Designing a minibinder against a Variovorax DUF3658 protein

The starting design is a 64-residue minibinder with three helices, and it has no reliably modelled position on its target, a DUF3658 domain-containing protein from Variovorax. None of these binders has been made or tested; all structures and binding effects are computed.

Target sequence: MPRRCKVFGRIWPEADVHPGHASWGFRTMTDNDTFDTELSPAEREQVARLPESDLALIDAALLSQVTGQWRKVARVVGMAMLSMPDHTEDVPDAFFARRVALLVESGRLESQGDLRRMRFSEVRWRSA

Starting design: QIDKEFKKEFEKEAKKEVDKLLDLLEKGSPSAAKPLLKVLEYFSKKSPGYAKRFAVIVRLFSPQ

Predicted starting complex, target first:
């Protein structure tokens, strides 16, 4: 029997829940370095090959995280990525942020703040 | 077979907990930050694909 540990007020087999000594890999950025929507050349090639069905899955996952209340784009993107199937695990977060901007441009969402900065922008359903 | 079922159930419950903790933070309950980071750290260890997904949510707590 694997060891047990307590997470979320429940007991789980330890092999599946042990956090280890993972370091928190933070990337600190200034306003002049990059935007959250920037894609590297390799990432641009990757997303250019995405089939329409994967684009639809990304958009649906993003829309599933939007509410009638203002919500940070970083939260919408992060939770959408957590819900995506494994075959899309390499799709960069910057691409998800670009899809949010497209959903705003198309009239599906309202936005406030700078959509190029996920922590400094919010979205919600467009009224009516 | 059983391990896959436990993993799937754990991931489902963990996603619900992340969503709940984010709601608490948005309502002004800063005490939810530590539990959230622990849950996200755990996810980063379980799957190679979660490292990217985890990094986006961790940016919410960047000192910048």
């Amino acid at each position: 029997m694997p060891r047990r540990c307590k997470v979320f007020g429940r007991i789980w087999p330890e092999a599946d829940v042990h956090p280890g000594h993972a370091s928190w890999g933070f990337r600190t950025m200034t306003d002049n370095d990059t935007f959250d929507t920037e894609l590297s050349p390799a990432e641009r090639e990757q997303v250019a090959r995405l089939p329409e069905s994967d684009l639809a899955l990304i958009d649906a996952a993003l829309l599933s995280q939007v509410t009638g209340q203002w919500r940070k784009v970083a939260r919408v993107v992060g939770m959408a990525m957590l819900s995506m199937p494994d075959h899309t695990e390499d799709v960069p977060d910057a691409f998800f942020a670009r899809r949010v901007a497209l959903l705003v441009e198309s009239g599906r969402l309202e936005s406030q703040g700078d959509l190029r900065r996920m922590r400094f922008s919010e979205v919600r359903w467009r009224s009516a | 077979q059983i391990d896959k079922e436990f993993k799937k159930e754990f991931e489902k419950e963990a996603k619900k907990e992340v969503d709940k903790l984010l709601d608490l933070l948005e309502k002004g309950s800063p005490s939810a930050a530590k539990p959230l980071l622990k849950v996200l750290e755990y996810f980063s260890k379980k799957s190679p694909g979660y490292a990217k997904r985890f990094a986006v949510i961790v940016r919410l707590f960047s000192p910048q």

Each mutant is built on the incumbent, the best design so far, and compared with it. Substitutions are always in the binder, and the residues they contact belong to the target.

1. Problem: Following E9N, L22Q and L60V, how does predicted binding compare with the starting design's? Solution: It is worse. Neither design settles on the target, so contacts cannot explain the effect of these changes in helices 1 and 3. The starting design stays.

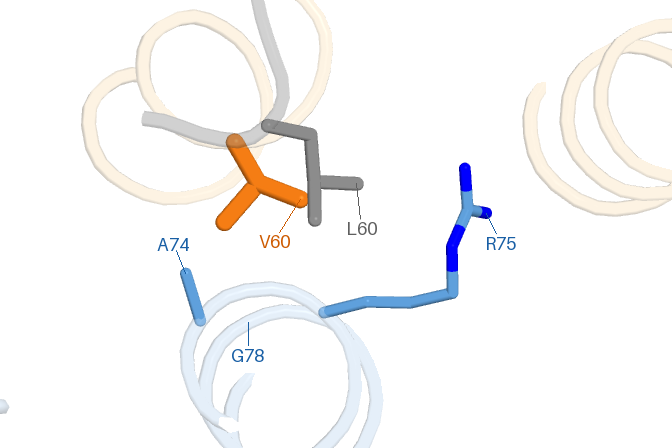
L60V near target A74, R75 and G78, with the old binder overlaid on the new pose; the old side chain is gray, the new one orange and the target blue. In every panel, a dashed line is a polar contact in that particular model; only those that persist from model to model count as bonds in the text.

2. Problem: Which direction does predicted affinity move with E11H, K15I and L60N? Solution: Upward, and a defined pose appears. In helix 1, I15 rests against target L82 and S83, and H11 grazes L82; in helix 3, N60 meets A74. Isoleucine plausibly suits the exposed leucine better than lysine does, though no substitution is isolated. This mutant becomes the incumbent.

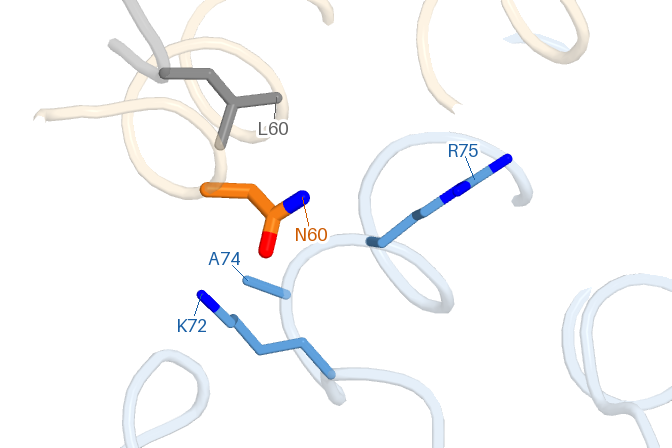
L60N near target K72, A74 and R75, with the old binder overlaid on the new pose.

3. Problem: Do L37M, G49A and F61A leave predicted binding better or worse? Solution: Worse. Helix 2's L37 lies against target W12, a contact methionine loses as the binder moves. Loop residue A49 meets E89 more fully than glycine does, while position 61 has no lasting contact either way. The incumbent stays.

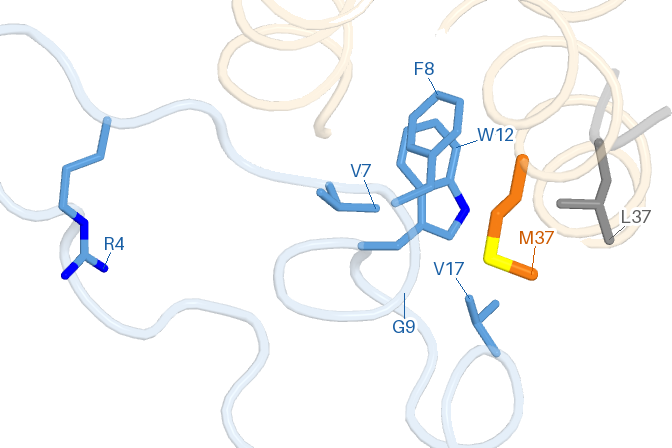
L37M with target F8, G9 and W12.

4. Problem: Which direction does modelled binding move with F43L, R53Q and N60S? Solution: It stays about flat. In helix 3, Q53 gives up arginine's contact with target E89 and hydrogen bond to the M81 backbone, but lies against M81 and L82. S60 keeps A74, adds R75 and forms a backbone hydrogen bond with K72. Position 43 stays clear of the target. Gains and losses may cancel in the altered pose, and nothing is kept.

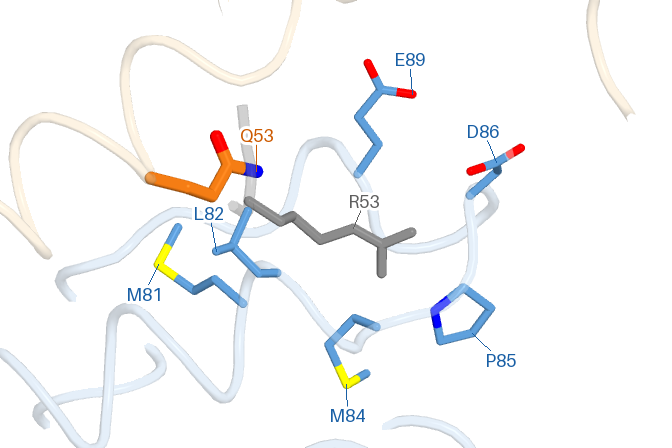
R53Q with target M81, L82 and E89.

5. Problem: Could L25E, A55K and F61A give a tighter predicted hold? Solution: No, a looser one, without a dependable pose. In the incumbent, A55 only brushes target F8, and L25 and F61 make no lasting contact. The contacts explain little; new charges and lost hydrophobic bulk might disturb the binder's own fold. The incumbent stays.

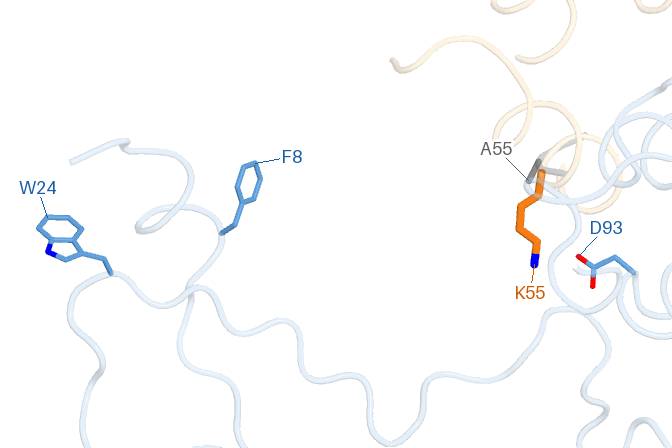
A55K with target F8, W24 and D93.

6. Problem: Following L37A, S47L and V58K, how does predicted binding compare with the incumbent's? Solution: It is far better, although none of the new side chains steadily touches the target. Binder L37 and V58 had rested on target W12 and F8. With those contacts gone, the binder repositions, and its E26 reaches R71 and hydrogen-bonds to the K72 backbone. Removing hydrophobic contacts may free a better pose, but L37M also lost W12 without benefit. All three substitutions carry forward.

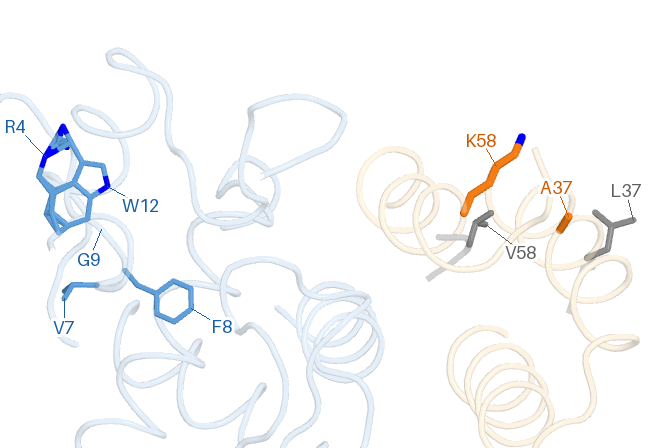
V58K and L37A with target F8 and W12.

7. Problem: Which direction does predicted affinity move with D23T, E26D and I57E? Solution: Steeply downward, and the pose becomes uncertain. Helix 1's D23 and E26 both form salt bridges with target R75; threonine removes one charge and aspartate shortens the other's reach. I57E puts a charge where helix 3 covers G78 and L82, probably a costly place to bury it. The incumbent stays.

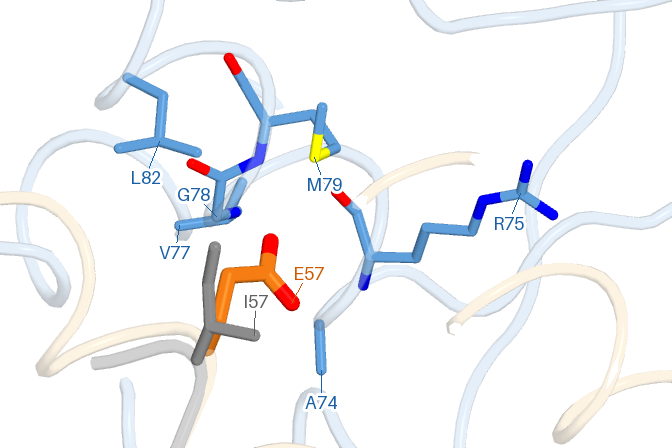
I57E modelled in the earlier pose, near target G78, M79 and L82.

8. Problem: Are E26D, V56P and F61L expected to leave binding better or worse? Solution: Far worse, with no trustworthy placement. In the incumbent, V56 sits against target M81 and D93, and F61 against A74 and R75. Proline likely disrupts helix 3, while the other substitutions trim interface side chains. None is kept.

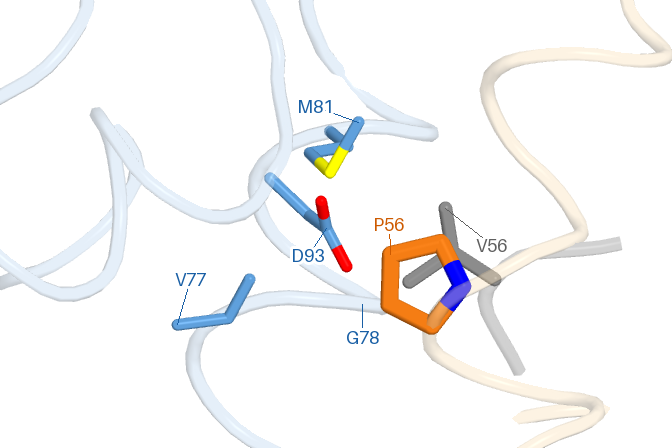
V56P modelled in the earlier pose, near target G78, M81 and D93.

9. Problem: Which direction does computed binding move with D23E, E26D and N60Q? Solution: Downward. Both acids still pair with target R75, and Q60 keeps asparagine's contacts with A74 and R119. But D26 no longer reaches R71 or K72, and binder Y50 leaves L82. Preserving charge alone seems insufficient, so the incumbent stays.

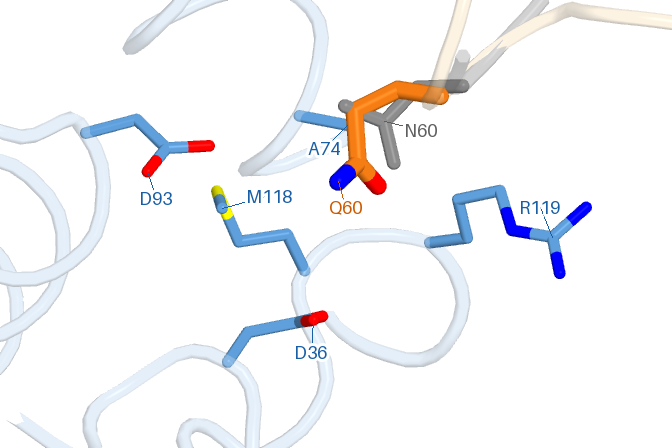
N60Q with target A74, M118 and R119.

10. Problem: Could D19G, V56M and I57V tighten the predicted hold? Solution: No, it is much looser. G19 loses aspartate's salt bridge to target R75 and may weaken helix 1. V57 still meets G78 and L82, while M56 spreads onto V77, G78 and M118. Binder E26 loses K72 but gains a salt bridge to R71. Wider contact need not mean better fit, and the mutant is dropped.

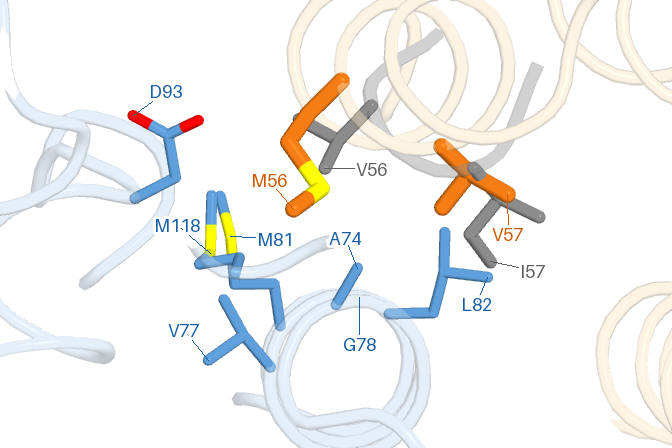
V56M and I57V with target V77, G78, M81 and L82.

11. Problem: Following E26D, F54R and F61Y, how does modelled binding compare with the incumbent's? Solution: It is far worse. In a changed pose, D26 pairs with target K72 and R75 but loses R71, and Y61 loses A74. Helix 3's F54 had lain against L82, which arginine hardly reaches, probably a poor exchange beside a hydrophobic residue. The incumbent stays.

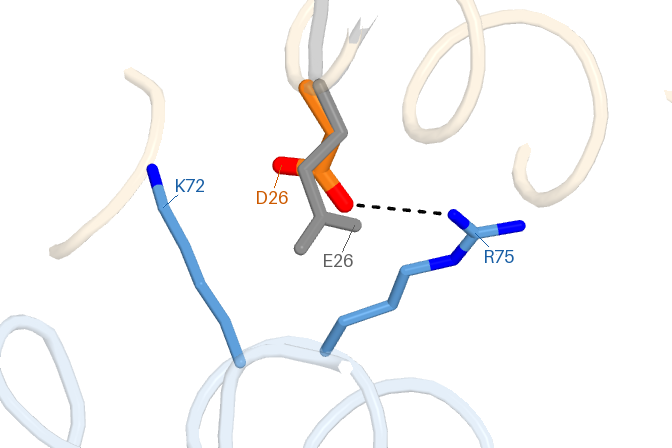
E26D with target K72 and R75, with the old binder overlaid on the new pose.

12. Problem: Which direction does predicted affinity move with E5A, F54L and V56T? Solution: Nowhere much, though the binder resettles. L54 preserves the contact with target L82, suggesting that an aromatic ring is optional. T56, similar in size to valine, leaves M81 for G78 and M118 and hydrogen-bonds to D93. Position 5 is off the interface. Nothing carries forward.

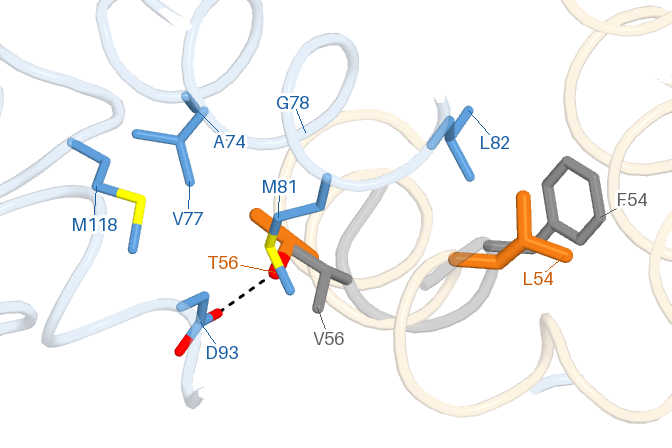
V56T and F54L with target G78, L82 and D93, with the old binder overlaid on the new pose.

13. Problem: Do I15M, E26Q and R53H leave computed binding better or worse? Solution: Far worse. M15 makes fuller contact with target M79, L82 and S83, but neutral Q26 trades the R75 salt bridge for a hydrogen bond. H53 stays against M81 and L82, losing arginine's salt bridge to D86 and hydrogen bonds to the M81 and M84 backbone. These polar losses may outweigh the added packing. The incumbent stays.

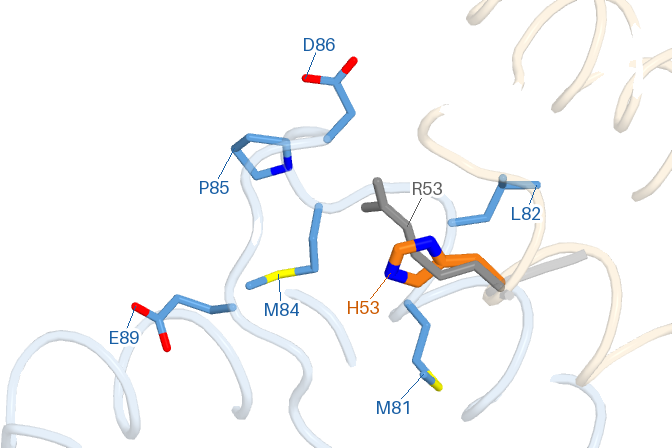
R53H with target M81, L82, M84 and D86.

14. Problem: Which direction does predicted binding move with Y50W, I57R and N60R? Solution: Sharply downward, leaving no reliable pose. Tryptophan enlarges the loop residue beside target L82. Arginines replace I57, over G78 and L82, and N60, beside A74 and R119, where crowding and charge repulsion are plausible. None is kept.

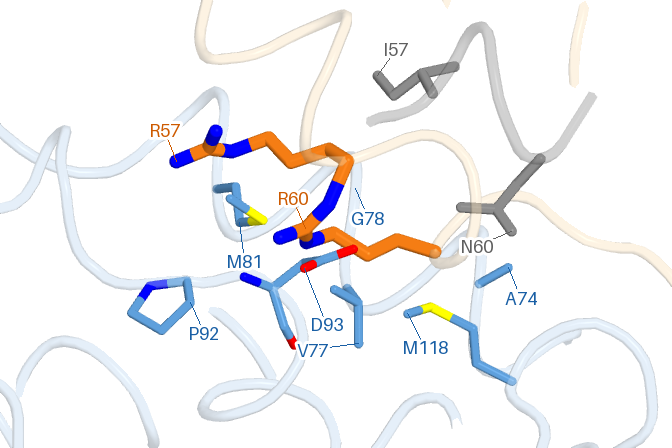
N60R and I57R modelled in the earlier pose, near target A74, G78 and M81.

15. Problem: Could E26Q, K52E and R53I give a tighter modelled hold? Solution: No, a far looser one, and the placement is unresolved. The substitutions remove the charges that pair with target R75, D90 and D86, respectively. E52 may also repel the acidic loop carrying D86 and D90. The incumbent stays.

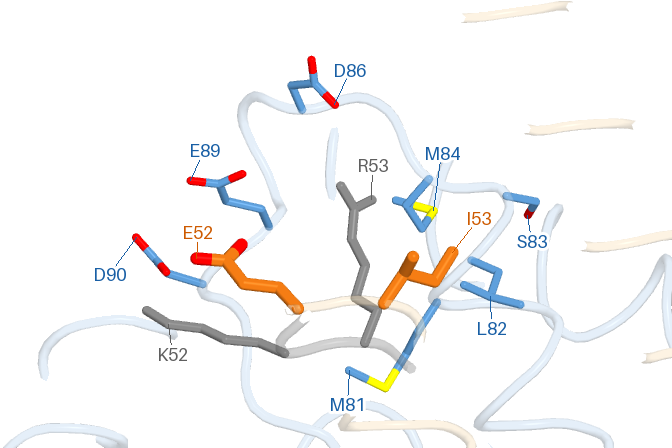
R53I and K52E modelled in the earlier pose, near target D86, E89 and D90.

16. Problem: Following D19S, Y50R and R53A, how does predicted binding compare with the incumbent's? Solution: It is better. From the binder's loop, R50 forms a salt bridge with target D86 and hydrogen-bonds to the L82 and M84 backbone, apparently taking over R53's role. Small A53 still fits against M81 and L82. S19 gives up the R75 salt bridge and binder K52 its bridge to D90, while E26 exchanges its K72 contacts for a bridge to R71. All three substitutions carry forward.

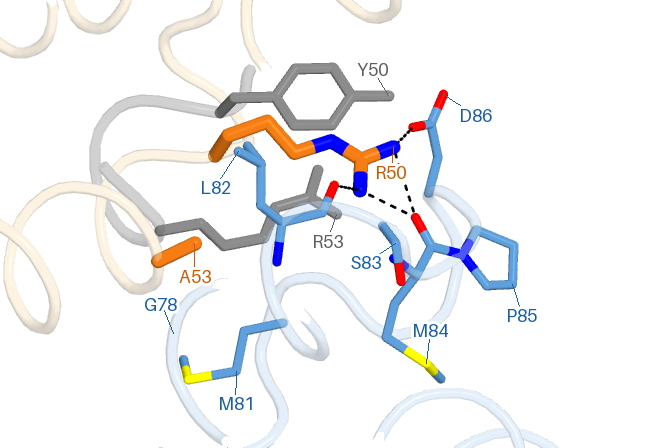
R53A and Y50R with target M81, L82, M84 and D86.

17. Problem: Which direction does expected affinity move with V18S, S29D and K58A? Solution: It stays roughly put. S18 touches target M79 from helix 1, as valine does, and positions 29 and 58 lie off the interface. Lysine at 58 therefore seems dispensable. The incumbent stays.

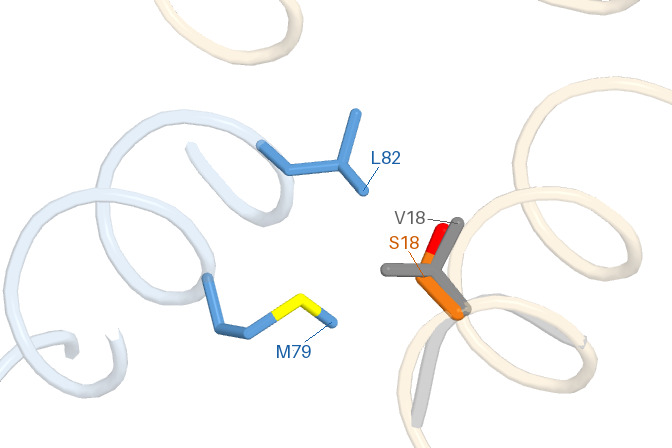
V18S with target M79 and L82.

18. Problem: Do K20A, K27A and R59Q leave predicted binding better or worse? Solution: Neither; it looks about equal. The helix 1 lysines make no lasting target contact. In helix 3, Q59 loses arginine's salt bridge to target D93 and only skims R119, so that bridge appears to contribute little. The incumbent stays.

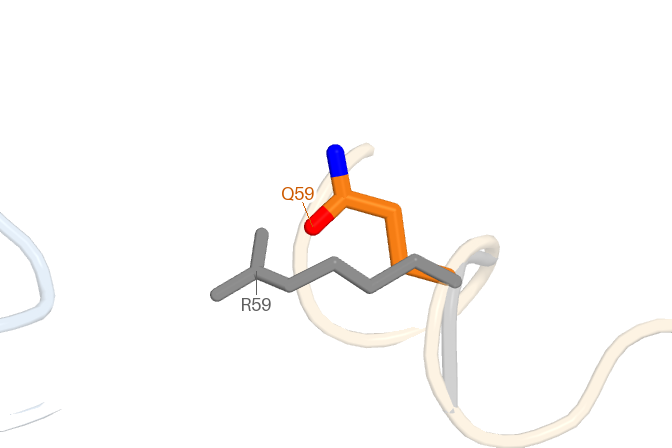
R59Q with the old binder overlaid on the new pose and no target residue close enough to draw.

19. Problem: Which direction does modelled binding move with G49W, R50Q and I57T? Solution: Far downward. W49 hydrogen-bonds to target D86, but Q50 loses the D86 salt bridge and the bonds to the L82 and M84 backbone, merely resting on L82. Smaller, polar T57 scarcely reaches G78. Either loss could be responsible, and the mutant is dropped.

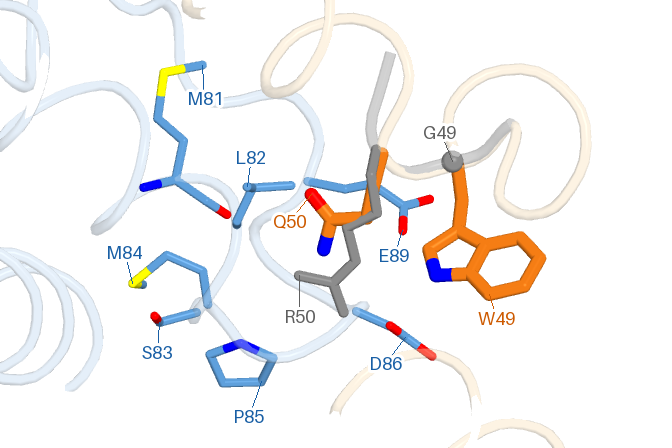
R50Q and G49W with target L82, M84 and D86.

The best design overall is mutant 16, carrying E11H, K15I, D19S, L37A, S47L, Y50R, R53A, V58K and L60N. It has a confidently modelled interface and is predicted to bind far better than the start.

Final design: QIDKEFKKEFHKEAIKEVSKLLDLLEKGSPSAAKPLAKVLEYFSKKLPGRAKAFAVIKRNFSPQ

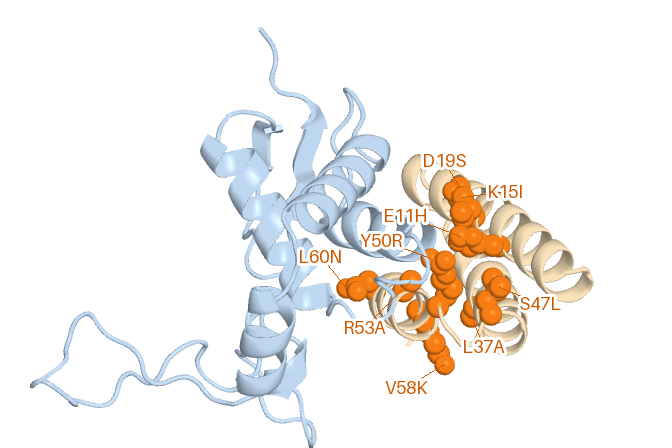
The final complex, with the target pale blue, the binder pale orange and side chains that differ from the start as orange spheres.

The predictions favor a binder that covers the target helix from A74 to S83 with mostly hydrophobic side chains and matches the charges at both ends. Because substitutions come in groups, preferences at single positions remain inferences.

In the middle, binder I15, V18, L22, A53 and F54 cover target M79, M81 and L82, with R75 flanking L22. Leucine appears acceptable at 54 and serine at 18. Over G78, the predictions favor isoleucine at 57 and compact valine or threonine at 56. Near A74, they favor asparagine or serine at 60 and phenylalanine at 61.

At the basic end, they favor binder D23 and E26 facing target R71 and R75; every mutant that shortens or neutralizes E26 is predicted to bind worse. At the other end, they favor an arginine reaching target D86 and the nearby backbone, best supplied from position 50 with alanine at 53.

The changes to avoid, by these predictions, are charged or smaller residues at 57, arginine at 54, proline or methionine at 56, longer side chains at 60, and removal of the arginine facing D86. Hydrophobic contacts with target F8 and W12 appear unnecessary.